# Designing a minibinder against a Tumebacillus metal ABC transporter ATPase

The target is a metal ABC transporter ATPase from Tumebacillus, possibly just one domain of it.

Target sequence: MFPFLIGRRVYSMMKKYQIEILNHQPGRIELYSPMWKDSDEMSELLTQFDKEPGLHNIAFAKREGTLQISFDEALTKDYARLEQWMQRLEQFGRNR

Starting binder: SDEEILEAARSSDDPRVIRAAVEAIERFLREMAASGMSERAIRVVVDIYKGIFRDAGEEGELSEESVEEALRLIEEAAERVL

The predicted pose of the binder on its target:
Amino acid sequence: MFPFLIGRRVYSMMKKYQIEILNHQPGRIELYSPMWKDSDEMSELLTQFDKEPGLHNIAFAKREGTLQISFDEALTKDYARLEQWMQRLEQFGRNR
Amino acid sequence: SDEEILEAARSSDDPRVIRAAVEAIERFLREMAASGMSERAIRVVVDIYKGIFRDAGEEGELSEESVEEALRLIEEAAERVL
Repeated sequence: MFPFLIGRRVYSMMKKYQIEILNHQPGRIELYSPMWKDSDEMSELLTQFDKEPGLHNIAFAKREGTLQISFDEALTKDYARLEQWMQRLEQFGRNR
Repeated sequence: SDEEILEAARSSDDPRVIRAAVEAIERFLREMAASGMSERAIRVVVDIYKGIFRDAGEEGELSEESVEEALRLIEEAAERVL
């Protein structure tokens, strides 16, 4: 596993989904995508992460297309788990 | 490949390997900028890469001196792109 591949995958996802970073702080990130506005698919996808260890809060404002995530900073070191999460997001997007 | 150079730099205190890795990072950041990615988006990737080097130091794979040098060079590269 090459941890630096995570950066290229993040770039690919932000480009594909037109993701913008609205705010970034230790343990907290706020994202926006016009593709997420009124998306029932996005709402359903996020339920897959409700029980993930280290994710404290996921708040999705469906009408605005904004996503707020609070998390343990230690998660940024778990590259295998980050890889699995990105794979789930990519597979879900393909099925639509 | 750039990914192989980057992976080697996680465990090499050779300054030439570290500089080569940072050059690969800068090429990628320029690719992101050329594709229209915002400065904030590019900063997220920069922070991920800096974190990977910090983790290598915490795991004992890189000396503290090498981690500090890598972080400094990465930030300089980001400033050139942004």

Every structure and every effect on binding described here is a computed prediction, not a measurement.

## The binder's third helix

Is E7→F/G51→D/I52→F predicted to bind better or worse than the starting design, our first baseline? Far worse, so the baseline stays. All three binder positions face the same patch: E7 rests against the target's F2, G51 grazes its Y79, and I52 meets its P3, F4 and Y79. The variant cannot be placed reliably on the target. Added bulk and charge may crowd this nonpolar patch, but no replacement can be singled out.

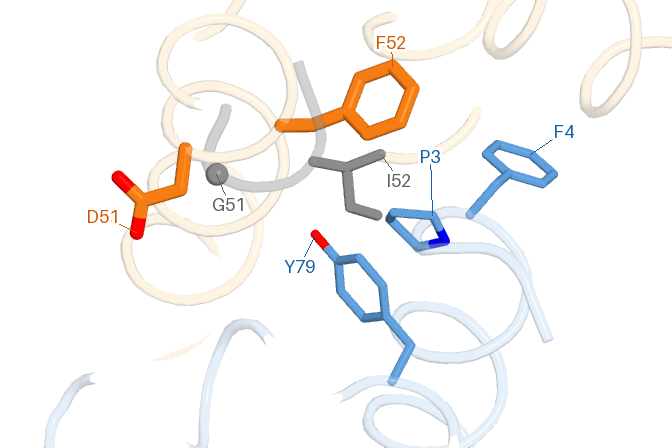
I52→F and G51→D near the target's P3, F4 and Y79, with old side chains in gray, new ones in orange and target residues in blue. Each close-up shows one of several predicted models, with close polar atoms joined by dashes; a bond that most other predictions lack is treated as absent in the text.

Does I52→T weaken or strengthen the binder's predicted grip? It weakens it. Threonine on helix 3 keeps contact with the target's P3 but lets go of F4 and Y79, and the binder's Y49 loses the target's G7. A smaller, polar side chain probably covers these rings less well.

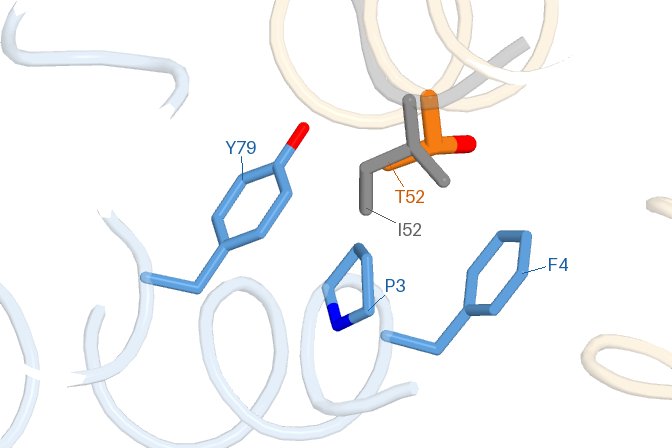
I52→T beside the target's P3, F4 and Y79.

Is D47→E/Y49→M/F53→L expected to bind more tightly than the baseline? No, much less tightly, and its position on the target becomes uncertain. In the baseline, the binder's Y49 lies against the target's F4 and G7, F53 also meets F4, and D47 only brushes the target's H24. Losing two aromatic rings around F4 is a plausible cause, though the trial does not separate the replacements.

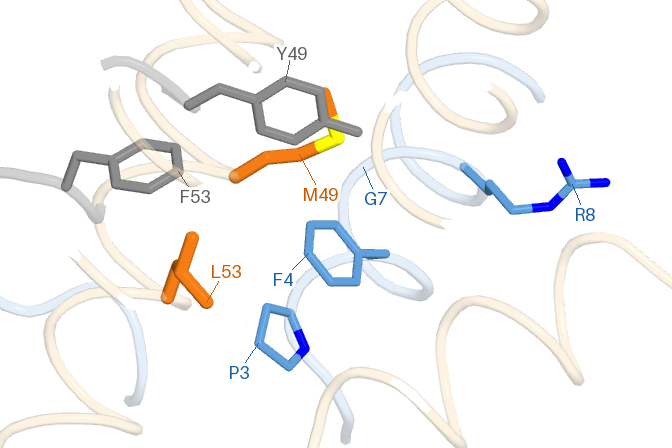
Y49→M and F53→L near the target's P3, F4, G7 and R8.

## Along the target's first helix and neighbouring strand

Does F28→L/R40→L/V45→F improve predicted binding, or is it a liability? It improves it, and this variant becomes the baseline. On helix 2, leucine 28 keeps the phenylalanine's contacts with the target's G7, R8 and Y11. On helix 3, leucine 40 extends from the target's I21 to L22 and N23. Phenylalanine 45 settles against the target's G7, V10, Y11 and M14, a surface valine hardly reached. The binder's E31 gains a hydrogen bond involving the backbone at the target's Y11, while S35 loses its bond to that residue. Fuller nonpolar coverage probably helps, but the credit belongs to the set.

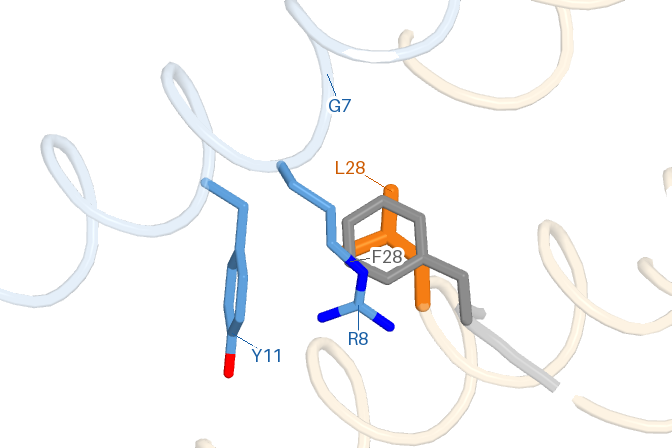
F28→L beside the target's G7, R8 and Y11.

Is L40→M/F45→A/I52→T worth pursuing for binding? No, it is predicted to bind far worse, with no dependable docked arrangement. Alanine removes the ring that spans the target's G7, V10, Y11 and M14, while methionine replaces the leucine on its I21–N23 strand. Threonine at binder position 52 was already unfavourable alone. Several nonpolar contacts probably suffer together.

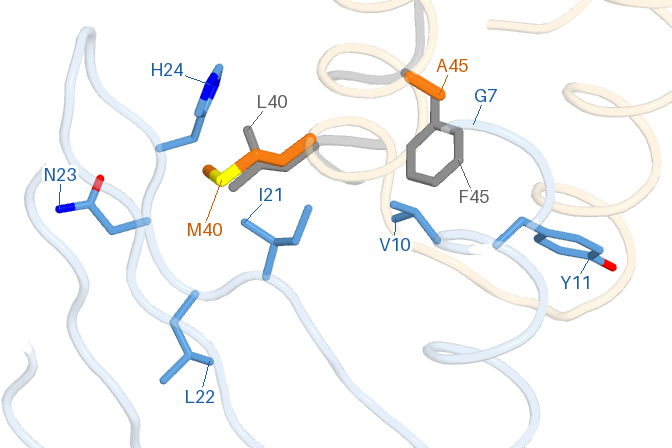
L40→M and F45→A near the target's G7, V10, Y11 and I21–H24.

Do the predictions favour or disfavour M32→T/L40→F/F53→M? They strongly disfavour it. The baseline's M32, on helix 2, touches the target's Y11, its L40 covers the target's I21–N23, and its F53 meets the target's F4. The variant has no trustworthy placement, so the contacts cannot show which replacement is responsible.

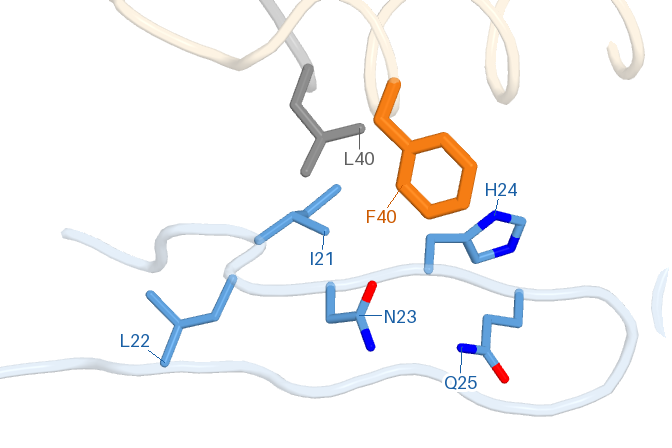
L40→F beside the target's I21, L22, N23, H24 and Q25.

Would I52→F alone be predicted to bind better or worse? Worse. Isoleucine touches the target's P3 and F4, whereas phenylalanine shifts to F2 and P3. The binder's neighbouring F53 also loses the target's F4, although the binder's D2 picks it up. In this baseline, the larger ring seems to disturb the fit around F4.

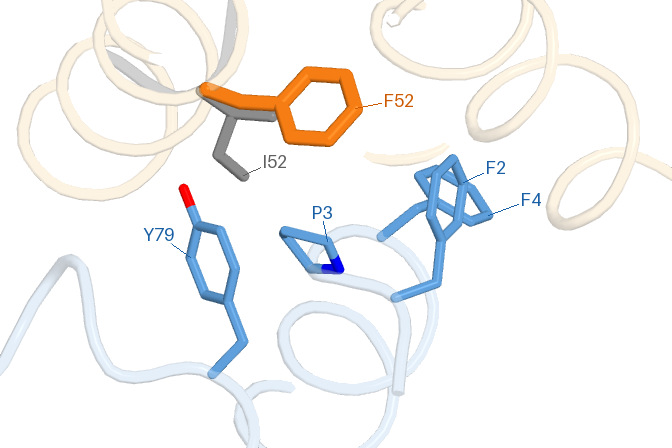
I52→F beside the target's F2, P3, F4 and Y79.

Does M37→L loosen or tighten the modelled grip? It loosens it greatly. From the loop between helices 2 and 3, methionine reaches the target's Y11, M14 and K15, while leucine reaches only Y11. The binder's L28 loses the target's R8, though S35 regains its hydrogen bond to Y11. A flexible, unbranched chain may suit this spot better, but the contacts may not explain so large a drop.

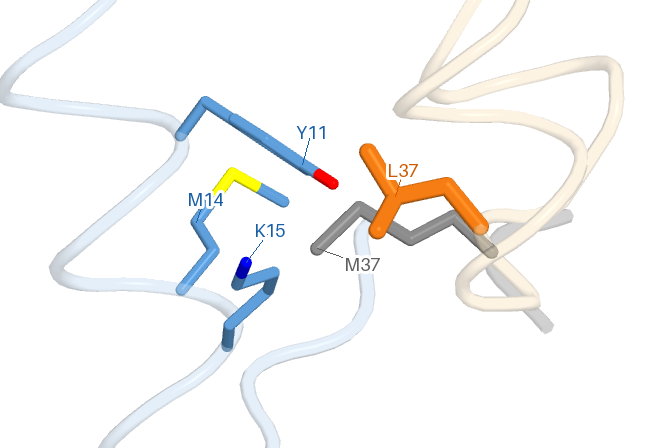
M37→L beside the target's Y11, M14 and K15.

Should A41→V give tighter predicted binding than the baseline? No, it gives looser binding in the model. Valine on helix 3 adds the target's M14 to alanine's contact with I21, but the binder's adjacent L40 loses the target's L22 and N23. The extra bulk may hold the helix away from the strand, so a new contact is not necessarily a gain.

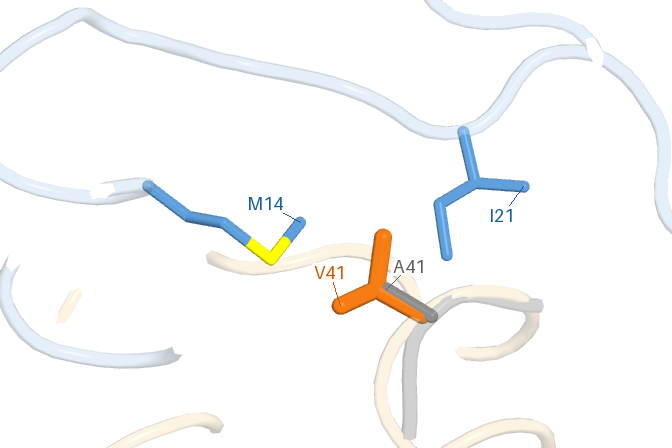
A41→V beside the target's M14 and I21.

## The binder's framework and position 52

Is I25→M an asset or a liability for predicted binding? An asset, and it joins the baseline. Neither side chain at this helix 2 position touches the target consistently. Elsewhere, the binder's E3 gains a salt bridge with the target's R8, and its E7 gains a hydrogen bond to the backbone of the target's F4. Binder residues L28, M37 and L40 lose the target's R8, K15 and N23, respectively. The effect is presumably indirect, perhaps through how helix 1 sits.

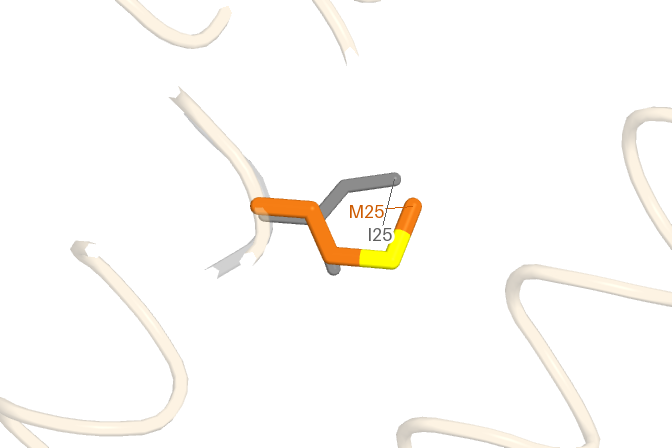
I25→M, with no target residue close enough to be drawn.

With M25 in place, is I52→F worth pursuing on its own? No, predicted binding is far worse. Phenylalanine touches the target's P3 and F4, just as isoleucine does. However, the binder's E7 loses its hydrogen bond to the target's F4, and its Y49 loses the target's G7. Binder residues L28 and L40 recover the target's R8 and N23, apparently without compensating. The ring may be unsettling its surroundings.

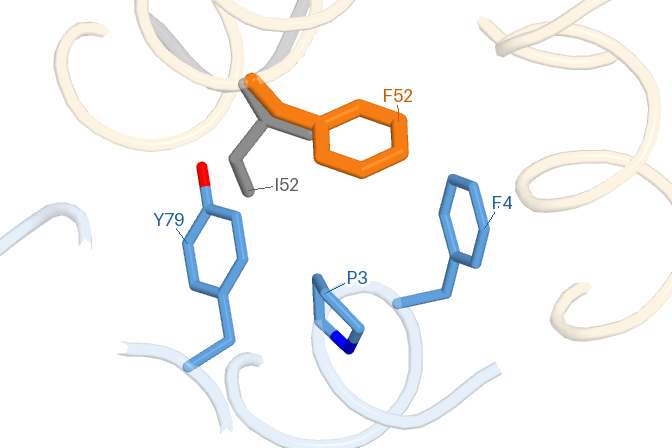
I52→F next to the target's P3, F4 and Y79.

Does the model favour or disfavour I52→F/E61→L/A70→I for binding? It favours it, and all three replacements enter the baseline. The binder's F52 now reaches the target's Y79 as well as P3 and F4. Meanwhile, L28 loses the target's Y11, E31 loses its hydrogen bond there, and M37 loses the target's M14. Binder positions 61, in a loop, and 70, on helix 4, make no lasting target contact before or after. Because I52→F alone was unfavourable on the same baseline, one or both companions must matter, perhaps by adjusting the binder's fold to accommodate the ring.

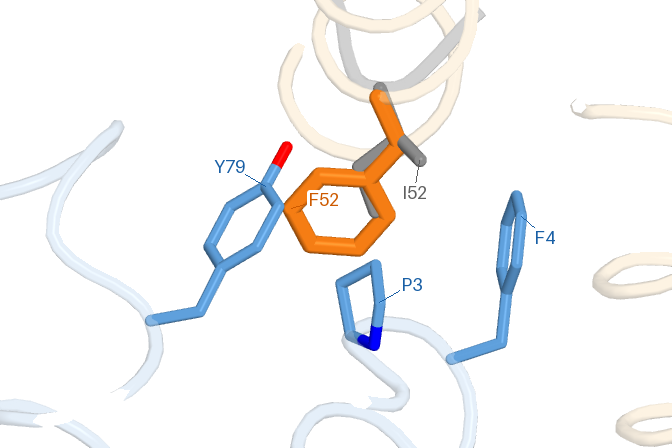
I52→F with the target's P3, F4 and Y79.

## Polar contacts and their neighbours

Is E31→D/V44→E/E58→K predicted to bind better or worse than this baseline? Far worse, and no convincing complex emerges. Aspartate shortens the helix 2 side chain that forms a salt bridge with the target's R8. On helix 3, glutamate puts a charge where valine meets the target's I21 and H24, and lysine reverses the charge that pairs with the target's K77. Any of these could be costly.

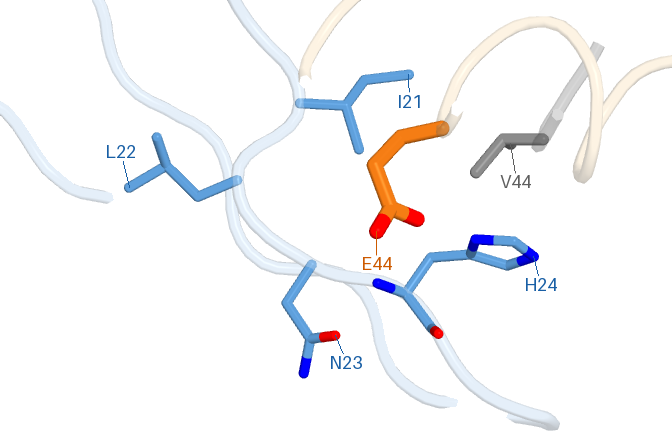
V44→E beside the target's I21, L22, N23 and H24.

Does M37→A/Y49→F/E65→A weaken or strengthen the computed grip? It weakens it sharply. Alanine 37 still touches the target's Y11, and position 65, on helix 4, has no regular target contact either way. Phenylalanine 49 only skims the target's P3 and F4, where tyrosine sat against F4 and G7. The binder's E31 and A41 lose contact with the target's Y11 and I21, while F45 and D55 add contact with its G7 and K77. The tyrosine hydroxyl may help position the ring, though that is not tested alone.

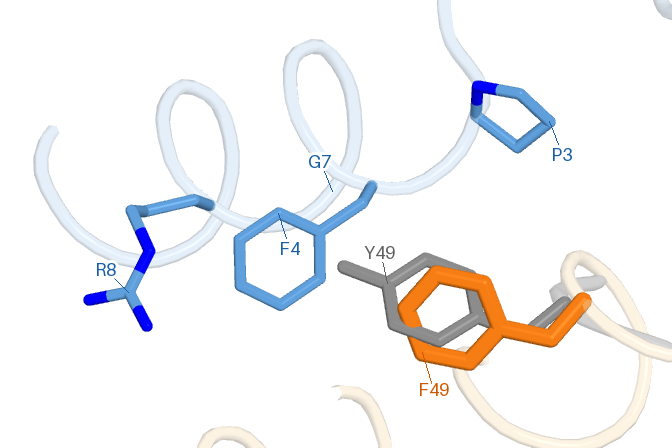
Y49→F near the target's P3, F4, G7 and R8.

Is L40→F expected to bind more tightly? No, about as tightly, so leucine stays. Phenylalanine keeps the target's I21 and trades L22 for N23. The binder's E31 regains its hydrogen bond at the target's Y11, while F45 loses the target's V10. The strand seems to accept either nonpolar side chain, which suggests that M32→T or F53→M drove the earlier drop, although the baseline has since changed.

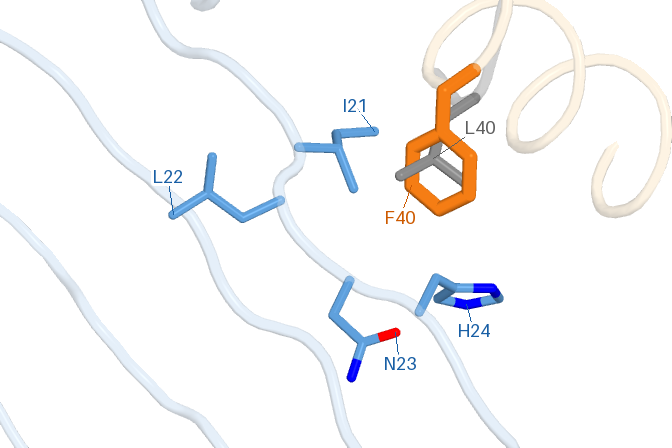
L40→F beside the target's I21, L22, N23 and H24.

Does E31→N/F45→Y/E76→R help predicted binding, or is it a liability? It is a liability. Neutral asparagine gives up the salt bridge with the target's R8 and scarcely reaches Y11. Tyrosine 45 keeps the target's Y11 and M14 and forms a hydrogen bond to the Y11 backbone, but loses V10. Position 76, on helix 4, never engages the target steadily, and the binder's E3 loses the target's L5. The new hydrogen bond seems insufficient to offset these losses.

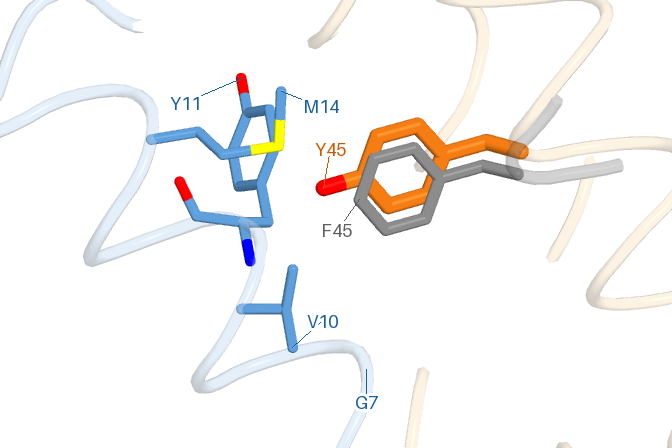
F45→Y beside the target's G7, V10, Y11 and M14.

Is E31→P/Y49→F/D55→V worth pursuing for binding? No, it is predicted to bind far worse, and where it sits is unresolved. Proline removes the charge that pairs with the target's R8 and may distort helix 2. On helix 3, valine can make neither aspartate's salt bridge with the target's K77 nor its hydrogen bond to Y79. Position 49 also loses its hydroxyl, leaving several possible causes.

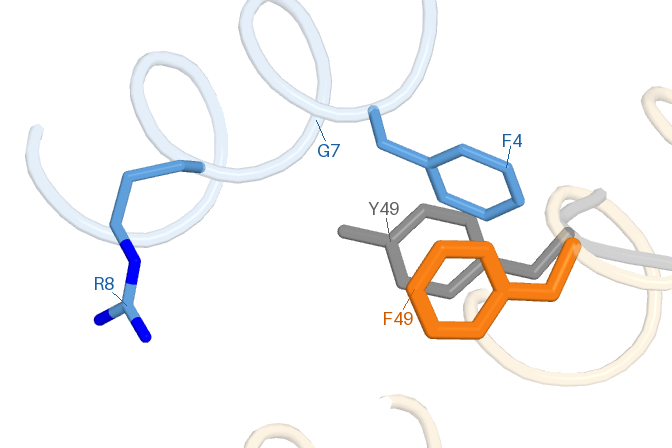
Y49→F near the target's F4, G7 and R8, with the variant laid onto the earlier design's pose.

Do the binding predictions favour or disfavour R10→A/E31→D/Y49→F? They disfavour it heavily, and the variant finds no reliable position. Alanine removes the long helix 1 side chain that lies against the target's P3 and F4. The other replacements shorten the acid facing the target's R8 and alter the ring over its F4 and G7. Both have appeared in other poorly performing variants, but neither is isolated.

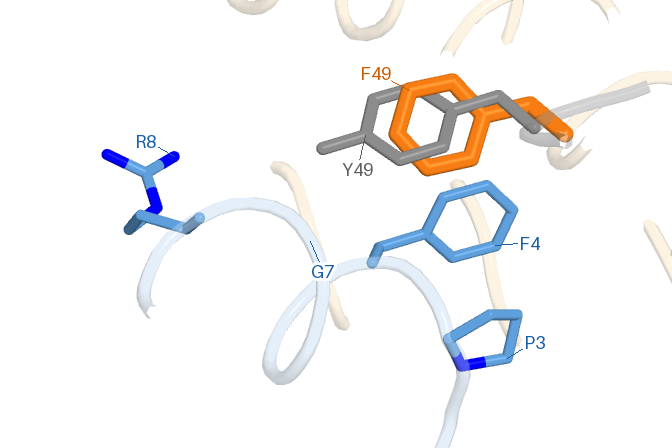
Y49→F beside the target's P3, F4, G7 and R8.

## What the target asks of a binder

The best design carries I25→M/F28→L/R40→L/V45→F/I52→F/E61→L/A70→I. It is predicted to bind far better than the starting design, and its interface is modelled with confidence.

Final binder: SDEEILEAARSSDDPRVIRAAVEAMERLLREMAASGMSELAIRVFVDIYKGFFRDAGEEGLLSEESVEEILRLIEEAAERVL

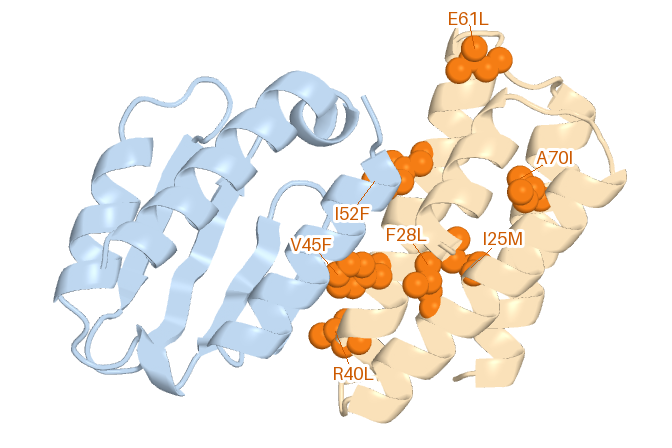
The whole final complex, with the target in pale blue, the binder in pale orange and side chains that differ from the start as orange spheres.

The predictions favour broad nonpolar coverage of the target's first helix. The target's F4 is surrounded by the binder's L6, Y49, F52 and F53, together with E3, E7 and R10. Binder position 52 suits isoleucine, or phenylalanine when accompanied by L61 and I70. Farther along, the binder's F45 covers the target's V10, Y11 and M14, with methionines at binder positions 32 and 37 also meeting Y11. Against the target's strand, the predictions favour leucine or phenylalanine at binder position 40, a small alanine at 41 and the retained valine at 44.

They also favour keeping the acids that face the target's positive charges: the binder's E3 and E31 at R8, and its D55 and E58 at K77, with D55 also bonding to the target's Y79. That evidence comes from contacts and combined replacements. Positions away from the interface matter too, as the binder's M25 shows.

The clearest things to avoid in the binder, according to the predictions, are leucine at 37, valine at 41, and threonine or an unaccompanied phenylalanine at 52. Every variant that replaces the binder's E31, Y49 or F53 is also predicted to bind worse, though always alongside other changes.